The starting design is a 112-residue nanobody with no settled position on its target, a bacterial winged helix-turn-helix transcriptional regulator. All structures and binding effects here are computed rather than measured, and they may be mistaken.

Target sequence: MQLNLNPCPVGVTLALISDKWKIYIIHELQGGPRRPGEMRRLLKGISQKVLTENLRSMEKDGLLIRAVCGEVPPRVEYSLTELGGSLSPGLEAMFDWGSEYLQR

Starting nanobody: EVQLVESGGGLVQAGGSLRLSCVASGITISHRYLAWYRQPPGNERDWVATISQFRTKYADSVKGRFTVSRDNAKNTLYLQMNSLEPEDTATYYCWDMMLEIWGQGTLVTVSS

The predicted pose of the binder on its target:
């Protein structure tokens, strides 16, 4: 998968978090590892299919780590990578701007 | 079930201080975007303060008098209110921005 030869860095970041669910997933995972069922319960309105697609996409992009724990029954958890966690200051800047916009 | 429960409201004289608490259960607050709102009698809810992962922000009407903070060990959000004025009289609510969950509120009455 190749971006264009000279991608705008803002455009790269937007592509990584373009779906609102990805932002919400990052936000929830800042509190620690979570199971997919727990995330589905917290992220009201998300379908299982959409959640799975976003988690796998973000794992592929290096933002999440998927861990399988235990022998029976296996427990699947997701957590932020160092790279994924490093998005937090950028998300905060977007939050600040959006909050000011909403107050207009 | 996720719940936010406010407490610490009461009657206080103008110029006094109060500290409100918002205890969370079912979630950990350490990284969360949380806010305090207030609803004066007969009026709409007004934004008071927001705490995010790295910053705090305040409405102009409370800057310098109110301070928002969190205690991760107690899973509690605080609002320290100093130099209270009668116009600060309201029911105060905490709010989780991403989950859109409100607490039940705690009444603050400031007498002149």
């Amino acid at each position: 998968m190749q971006l264009n030869l000279n991608p705008c860095p803002v455009g790269v970041t937007l592509a990584l978090i373009s779906d609102k669910w990805k932002i919400y997933i990052i936000h929830e995972l800042q509190g620690g590892p979570r199971r997919p069922g727990e995330m589905r319960r917290l992220l009201k309105g998300i379908s299982q299919k959409v959640l799975t697609e976003n988690l796998r996409s973000m794992e592929k992009d290096g933002l999440l780590i998927r861990a399988v724990c235990g022998e029976v029954p296996p427990r699947v958890e997701y957590s932020l990578t160092e790279l994924g966690g490093s998005l937090s200051p950028g998300l905060e800047a977007m939050f600040d701007w959006g909050s000011e916009y909403l107050q207009r | 079930e996720v719940q936010l429960v406010e407490s610490g409201g009461g009657l206080v004289q103008a110029g006094g201080s109060l500290r409100l608490s918002c205890v969370a259960s079912g979630i950990t607050i350490s990284h969360r975007y949380l806010a305090w709102y207030r609803q004066p009698p007969g009026n709409e809810r007004d934004w008071v303060a927001t705490i995010s992962q790295f910053r705090t922000k305040y409405a102009d009407s409370v800057k310098g008098r109110f301070t928002v903070s969190r205690d991760n060990a107690k899973n509690t959000l605080y609002l320290q209110m100093n130099s209270l004025e009668p116009e600060d009289t309201a029911t105060y609510y905490c709010w989780d921005m991403m989950l859109e969950i409100w607490g039940q509120g705690t009444l603050v009455t400031v007498s002149s």

Residues are numbered sequentially along each chain, not by an antibody scheme. Each variant is compared with the parent sequence, the best design up to that point.

## R32Y and S52G

What happens if Arg32 in CDR1 becomes tyrosine and Ser52 in CDR2 becomes glycine? Predicted binding is reduced. One mutation trades a positive charge for an aromatic ring, and the other removes a small polar side chain. Neither design docks reliably, so contacts cannot explain the difference, and the starting design remains the parent sequence.

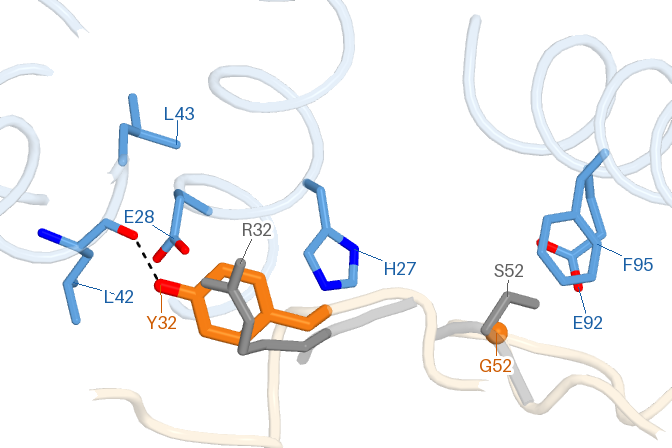
R32Y and S52G, with the old binder laid onto the new pose, old side chains in gray, new ones in orange, and target residues including His27, Glu28 and Glu92 in blue. Each close-up shows one of several predicted models, with close polar atoms joined by dashes; the text follows the consensus of the predictions, so the two can differ.

## Q53L and M97P

How about leucine for Gln53 in CDR2, with proline for Met97 in CDR3? This variant is a far better predicted binder and becomes the parent sequence. The nanobody now has a defined seat, where the backbone of Leu53 hydrogen-bonds to target Glu92 and Pro97 rests against target Phe95, both on a helix. Proline may stiffen CDR3 while offering the ring a nonpolar surface, but either mutation could be responsible.

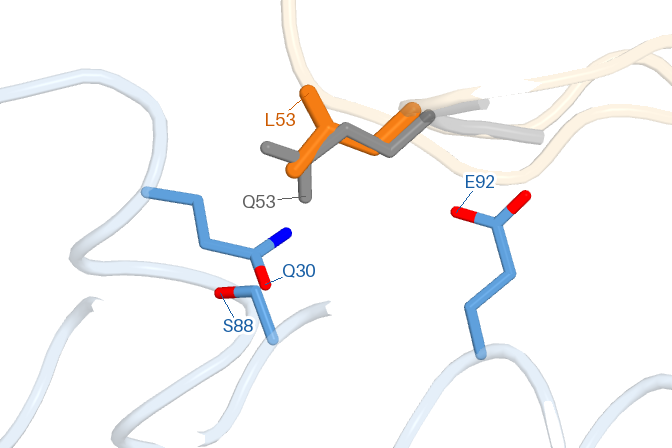
Q53L beside target Gln30, Ser88 and Glu92.

## G26K and L53Y

Suppose Gly26 in CDR1 becomes lysine and Leu53 becomes tyrosine: what follows? Predicted binding is greatly reduced, and the placement becomes uncertain. Gly26 only grazes target Arg41 and Leu42, so a lysine there might bring like charges together. Tyrosine might instead disturb the backbone bond from position 53 to target Glu92.

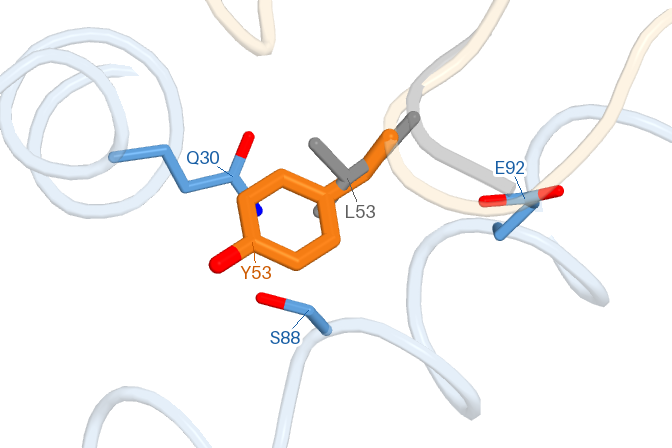
L53Y with target Gln30, Ser88 and Glu92.

## L53N and K57Y

What do asparagine for Leu53 and tyrosine for Lys57 do to CDR2? They give a far poorer predicted binder with no dependable docking. In the parent sequence, Leu53 bonds through its backbone to target Glu92, and Lys57 lies against target Asp96. Removing a positive charge beside this acidic stretch is plausibly costly, though asparagine could also alter the loop's shape.

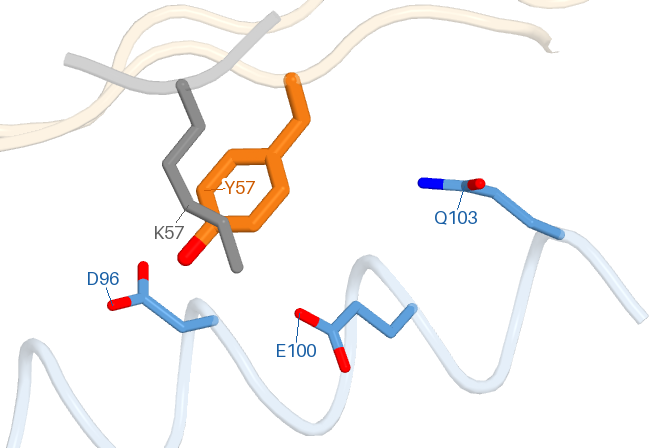
K57Y near target Asp96, Glu100 and Gln103.

## Y33I and M98T

How does the design fare with isoleucine for Tyr33 in CDR1 and threonine for Met98 in CDR3? Predicted binding is sharply reduced. Tyr33 presses against target His27, Glu92 and Phe95 and hydrogen-bonds to the Glu92 backbone, while Met98 covers target Tyr24 and His27. The shorter, branched replacements probably cannot fill this space between helices, and the variant finds no clear seat.

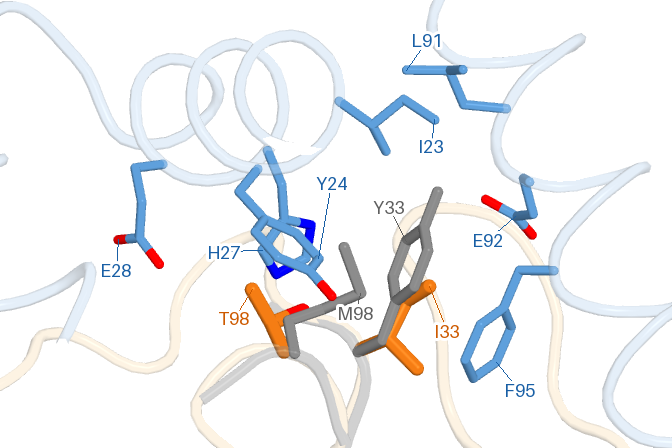
Y33I and M98T, laid onto the parent's pose, with target residues including Tyr24, His27, Glu92 and Phe95.

## T28P and R32H

Within CDR1, what if Thr28 becomes proline and Arg32 becomes histidine? The result is a much poorer predicted binder whose position is unresolved. Thr28 merely brushes target Arg34, but Arg32 forms a salt bridge with target Glu28, despite lying near the like charge of Arg34. Histidine, shorter and mostly neutral, is unlikely to keep that bridge, and proline may also bend the loop.

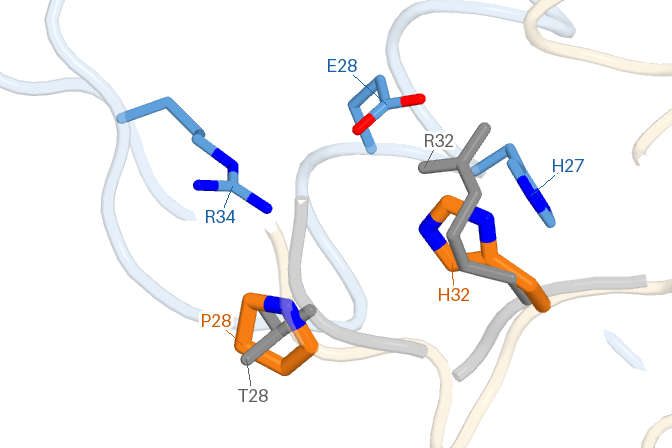
R32H and T28P with target His27, Glu28 and Arg34.

## F54S and L99K

What comes of serine for Phe54 in CDR2 and lysine for Leu99 in CDR3? Predicted binding is greatly reduced, leaving no reliable arrangement. Phe54 lies across target Ser88, Pro89 and Glu92, with a backbone bond to Glu92, and Leu99 meets target Leu42. Both mutations put polar groups where nonpolar ones make contact, so either may weaken the interface.

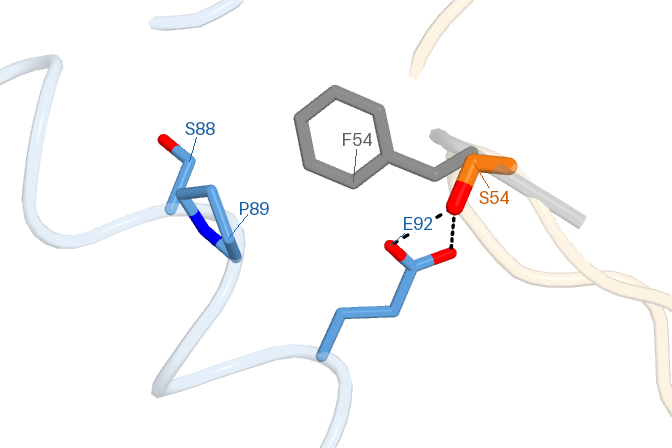
F54S beside target Ser88, Pro89 and Glu92.

## L53F and F54Y

What if the CDR2 neighbors Leu53 and Phe54 become phenylalanine and tyrosine? This is a far poorer predicted binder. Both original residues hydrogen-bond to target Glu92 through their backbones. Such bonds depend on loop shape, which larger side chains might distort, but the variant's placement is too uncertain to confirm this.

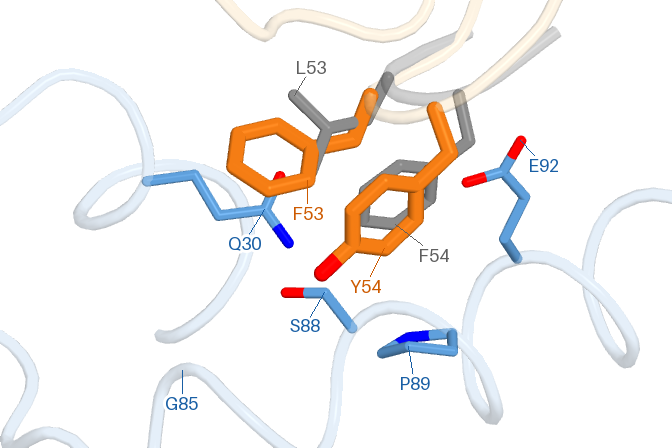
L53F and F54Y among target residues including Gln30, Ser88, Pro89 and Glu92.

## R32F and S52T

Where does phenylalanine for Arg32, paired with threonine for Ser52, take the nanobody? Predicted binding is much reduced, and the docking loses definition. Phenylalanine cannot replace the salt bridge to target Glu28. Ser52 touches and hydrogen-bonds to target Glu92, and since threonine retains a hydroxyl, the lost charge seems the likelier cause.

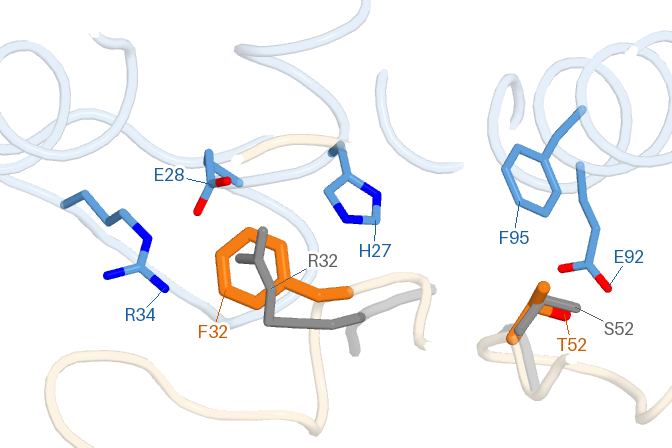
R32F and S52T, laid onto the parent's pose, with target residues including Glu28, Arg34 and Glu92.

## H31D and Y33R

How does CDR1 respond to aspartate for His31 and arginine for Tyr33? The variant is a far poorer predicted binder and has no settled position. His31 normally sits against target Gln30 and Gly31, where an aspartate might be repelled by nearby target Glu28. Arginine, meanwhile, gives up the ring that meets target His27 and Phe95.

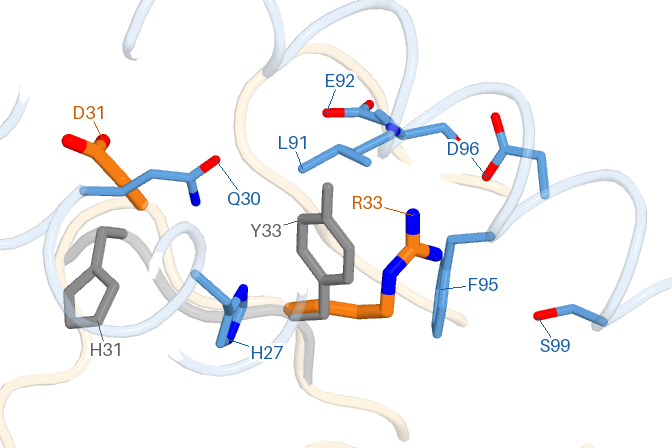
H31D and Y33R, laid onto the parent's pose, with target residues including His27, Gln30, Glu92 and Phe95.

## Y33F and M98W

What about phenylalanine for Tyr33 and tryptophan for Met98? Predicted binding is greatly improved, and both mutations join the parent sequence.

Phe33 gives up tyrosine's hydrogen bond to target Glu92 but keeps its packing partners, adds target Gln30 and Leu91, and bonds through its backbone to target His27. Trp98 retains methionine's contacts with target Tyr24 and His27, reaches Ile23 and Leu91, and hydrogen-bonds to His27. Together the rings appear to fill this partly nonpolar surface more completely, though their separate shares are unknown.

Elsewhere, binder His31 and Leu53 gain contacts with target Gln30, and binder Arg32 with target His27. Binder Phe54 loses its packing against target Ser88, Pro89 and Glu92.

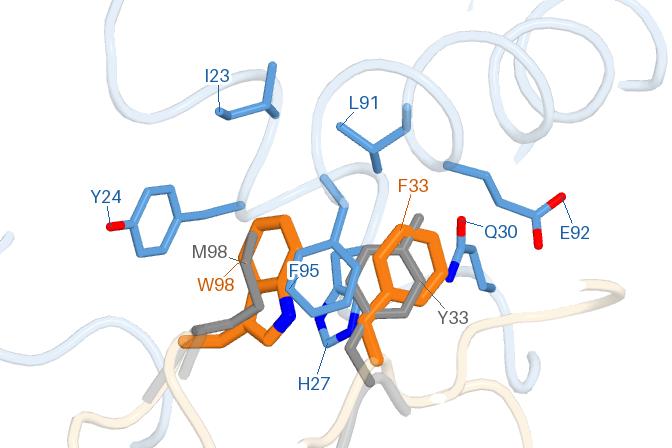
Y33F and M98W with target residues including Ile23, Tyr24, His27, Leu91 and Phe95.

## H31Y and S52T

What follows from tyrosine for His31 and threonine for Ser52? Predicted binding is essentially unchanged, so the parent sequence stays. Tyr31 extends to target His27 and hydrogen-bonds to Glu28 and Arg34, but lacks histidine's backbone bond to target Gln30. Thr52 keeps the bond to target Glu92 and also touches Phe95.

Binder Phe54 regains its packing, while Phe33 loses its backbone bond to target His27 and its contact with Gln30. The gains and losses may simply cancel.

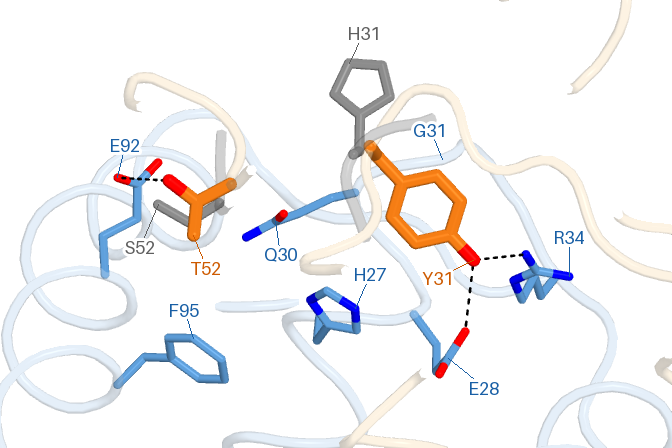
H31Y and S52T with target residues including Glu28, Gln30, Arg34 and Glu92.

## K57R and L99A

How do arginine for Lys57 and alanine for Leu99 play out? They make a much poorer predicted binder. Arg57 stays against target Asp96 and forms a salt bridge with Glu100, and binder Arg55 gains one with target Glu92. However, Ala99 only skims target Leu42 and Lys44, while binder Pro97 and Trp98 lose contact with target Phe95 and Ile23, respectively. New salt bridges apparently do not make up for a loosened CDR3.

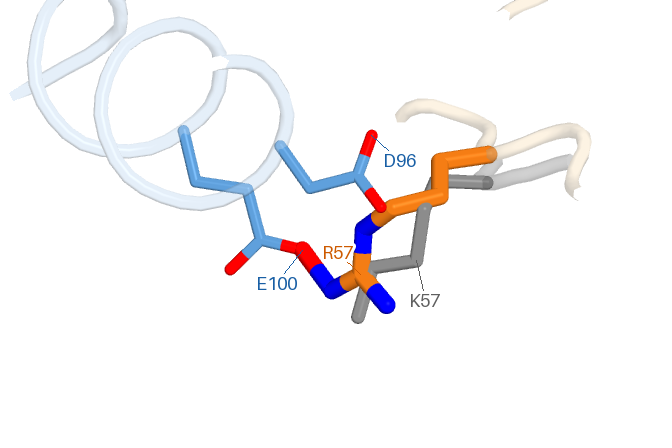
K57R beside target Asp96 and Glu100.

## T28E and H31Y

What if tyrosine for His31 comes with glutamate for Thr28? This variant is a better predicted binder, and both mutations are carried forward. Tyr31 again lies along target His27, Glu28, Gln30 and Gly31 and hydrogen-bonds to Glu28 and Arg34, this time preserving the backbone bond to Gln30.

Binder position 28 makes no lasting target contact before or after, but binder Arg32 is no longer close to the like charge of target Arg34. Since H31Y gives no net gain alongside S52T, the benefit may depend on keeping Ser52 or on an indirect effect of the new glutamate.

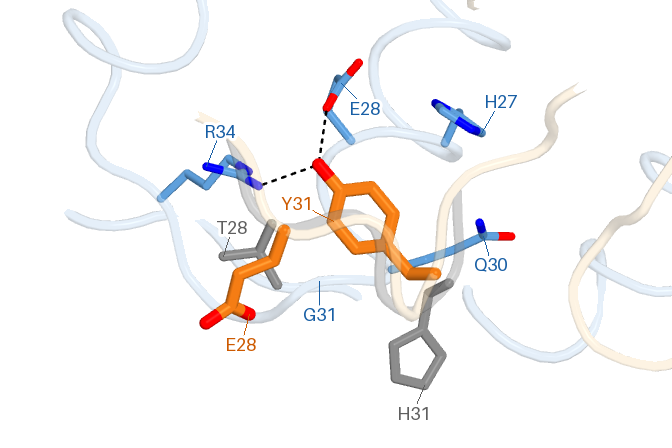
H31Y and T28E with target His27, Glu28, Gln30, Gly31 and Arg34.

## R55H and L99F

What happens when Arg55 in CDR2 becomes histidine and Leu99 becomes phenylalanine? Predicted binding is sharply reduced. His55 touches and hydrogen-bonds to target Glu92 and Asp96, but arginine's salt bridge to Asp96 is gone. Phe99 still meets target Leu42.

Farther away, binder Tyr31 loses its backbone bond to target Gln30, Leu53 parts from the same residue, and framework Trp47 leaves target Ser99. The lost charge or the bulkier ring may shift the whole nanobody.

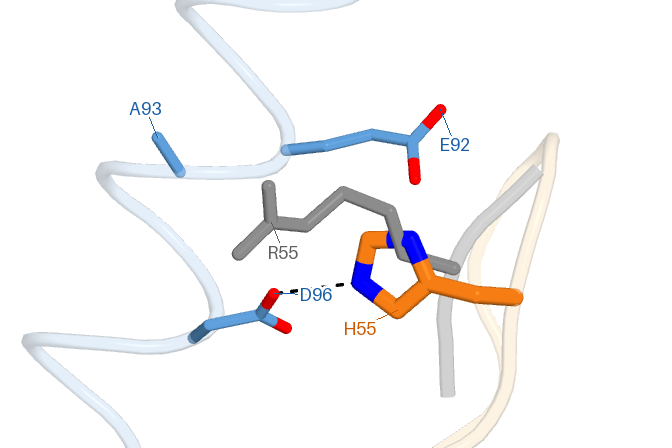
R55H beside target Glu92, Ala93 and Asp96.

## F33R and R55G

And if Phe33 becomes arginine while Arg55 becomes glycine? The outcome is a far poorer predicted binder. Arg33 forms salt bridges with target Glu92 and Asp96 and still touches Phe95, but abandons His27, Gln30 and Leu91. Gly55 loses arginine's hold on target Glu92 and Asp96.

Although binder Phe54 and Lys57 gain contacts, Tyr31 and Arg32 lose some. This suggests that added charge pairing cannot offset the combined loss of the ring and Arg55.

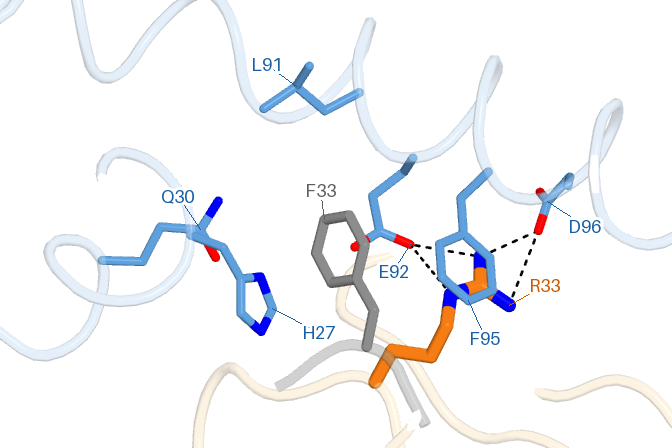
F33R among target His27, Gln30, Leu91, Glu92, Phe95 and Asp96.

## S52V and W98F

What is the effect of valine for Ser52 and phenylalanine for Trp98? Predicted binding is greatly reduced, and the nanobody no longer docks in a defined way. Valine lacks the hydroxyl that bonds to target Glu92. Phenylalanine lacks tryptophan's hydrogen-bond donor for target His27 and offers less surface to Ile23, Tyr24 and Leu91. Either loss could account for the result.

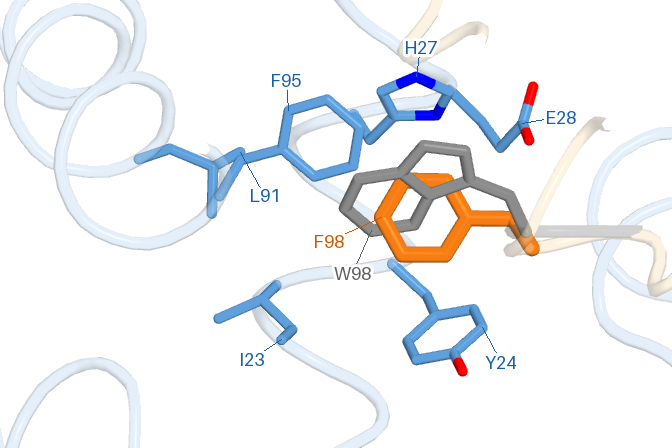
W98F, laid onto the parent's pose, with target residues including Ile23, Tyr24, His27 and Leu91.

## What the target asks of a binder

The best design carries T28E, H31Y, Y33F, Q53L, M97P and M98W. It is a far better predicted binder than the starting nanobody, with a confidently modelled interface.

Final sequence: EVQLVESGGGLVQAGGSLRLSCVASGIEISYRFLAWYRQPPGNERDWVATISLFRTKYADSVKGRFTVSRDNAKNTLYLQMNSLEPEDTATYYCWDPWLEIWGQGTLVTVSS

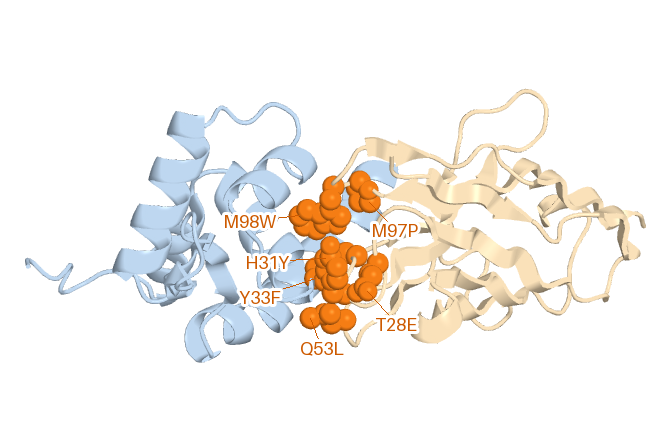
The whole final complex, with the target pale blue, the binder pale orange and the side chains that differ from the start as orange spheres.

The predictions favor an aromatic center, with binder Phe33 and Trp98 together covering the helical surface formed by target Ile23, Tyr24, His27, Leu91 and Phe95. Nonpolar residues support it: binder Pro97 against target Phe95, and binder Ile27 and Leu99 against target Leu42. Framework Trp47 extends the interface to target Ser99, Glu100 and Gln103.

Around that center, they favor matched polar groups. In CDR1, Tyr31 hydrogen-bonds to target Glu28 and Arg34, and Arg32 pairs with that same glutamate. In CDR2, the small hydroxyl of Ser52 and the backbone of Leu53, Phe54 and Arg55 hold target Glu92, while the positive Arg55 and Lys57 pair with target Asp96 and Glu100.

Because the mutations come in pairs, advice on any single position is an inference. Still, the predictions disfavor losing the ring at binder position 33, shrinking 98, replacing the leucines at 53 and 99, and removing the positive charges at 32, 55 or 57. Extra salt bridges do not rescue predicted binding in variants that give up central packing.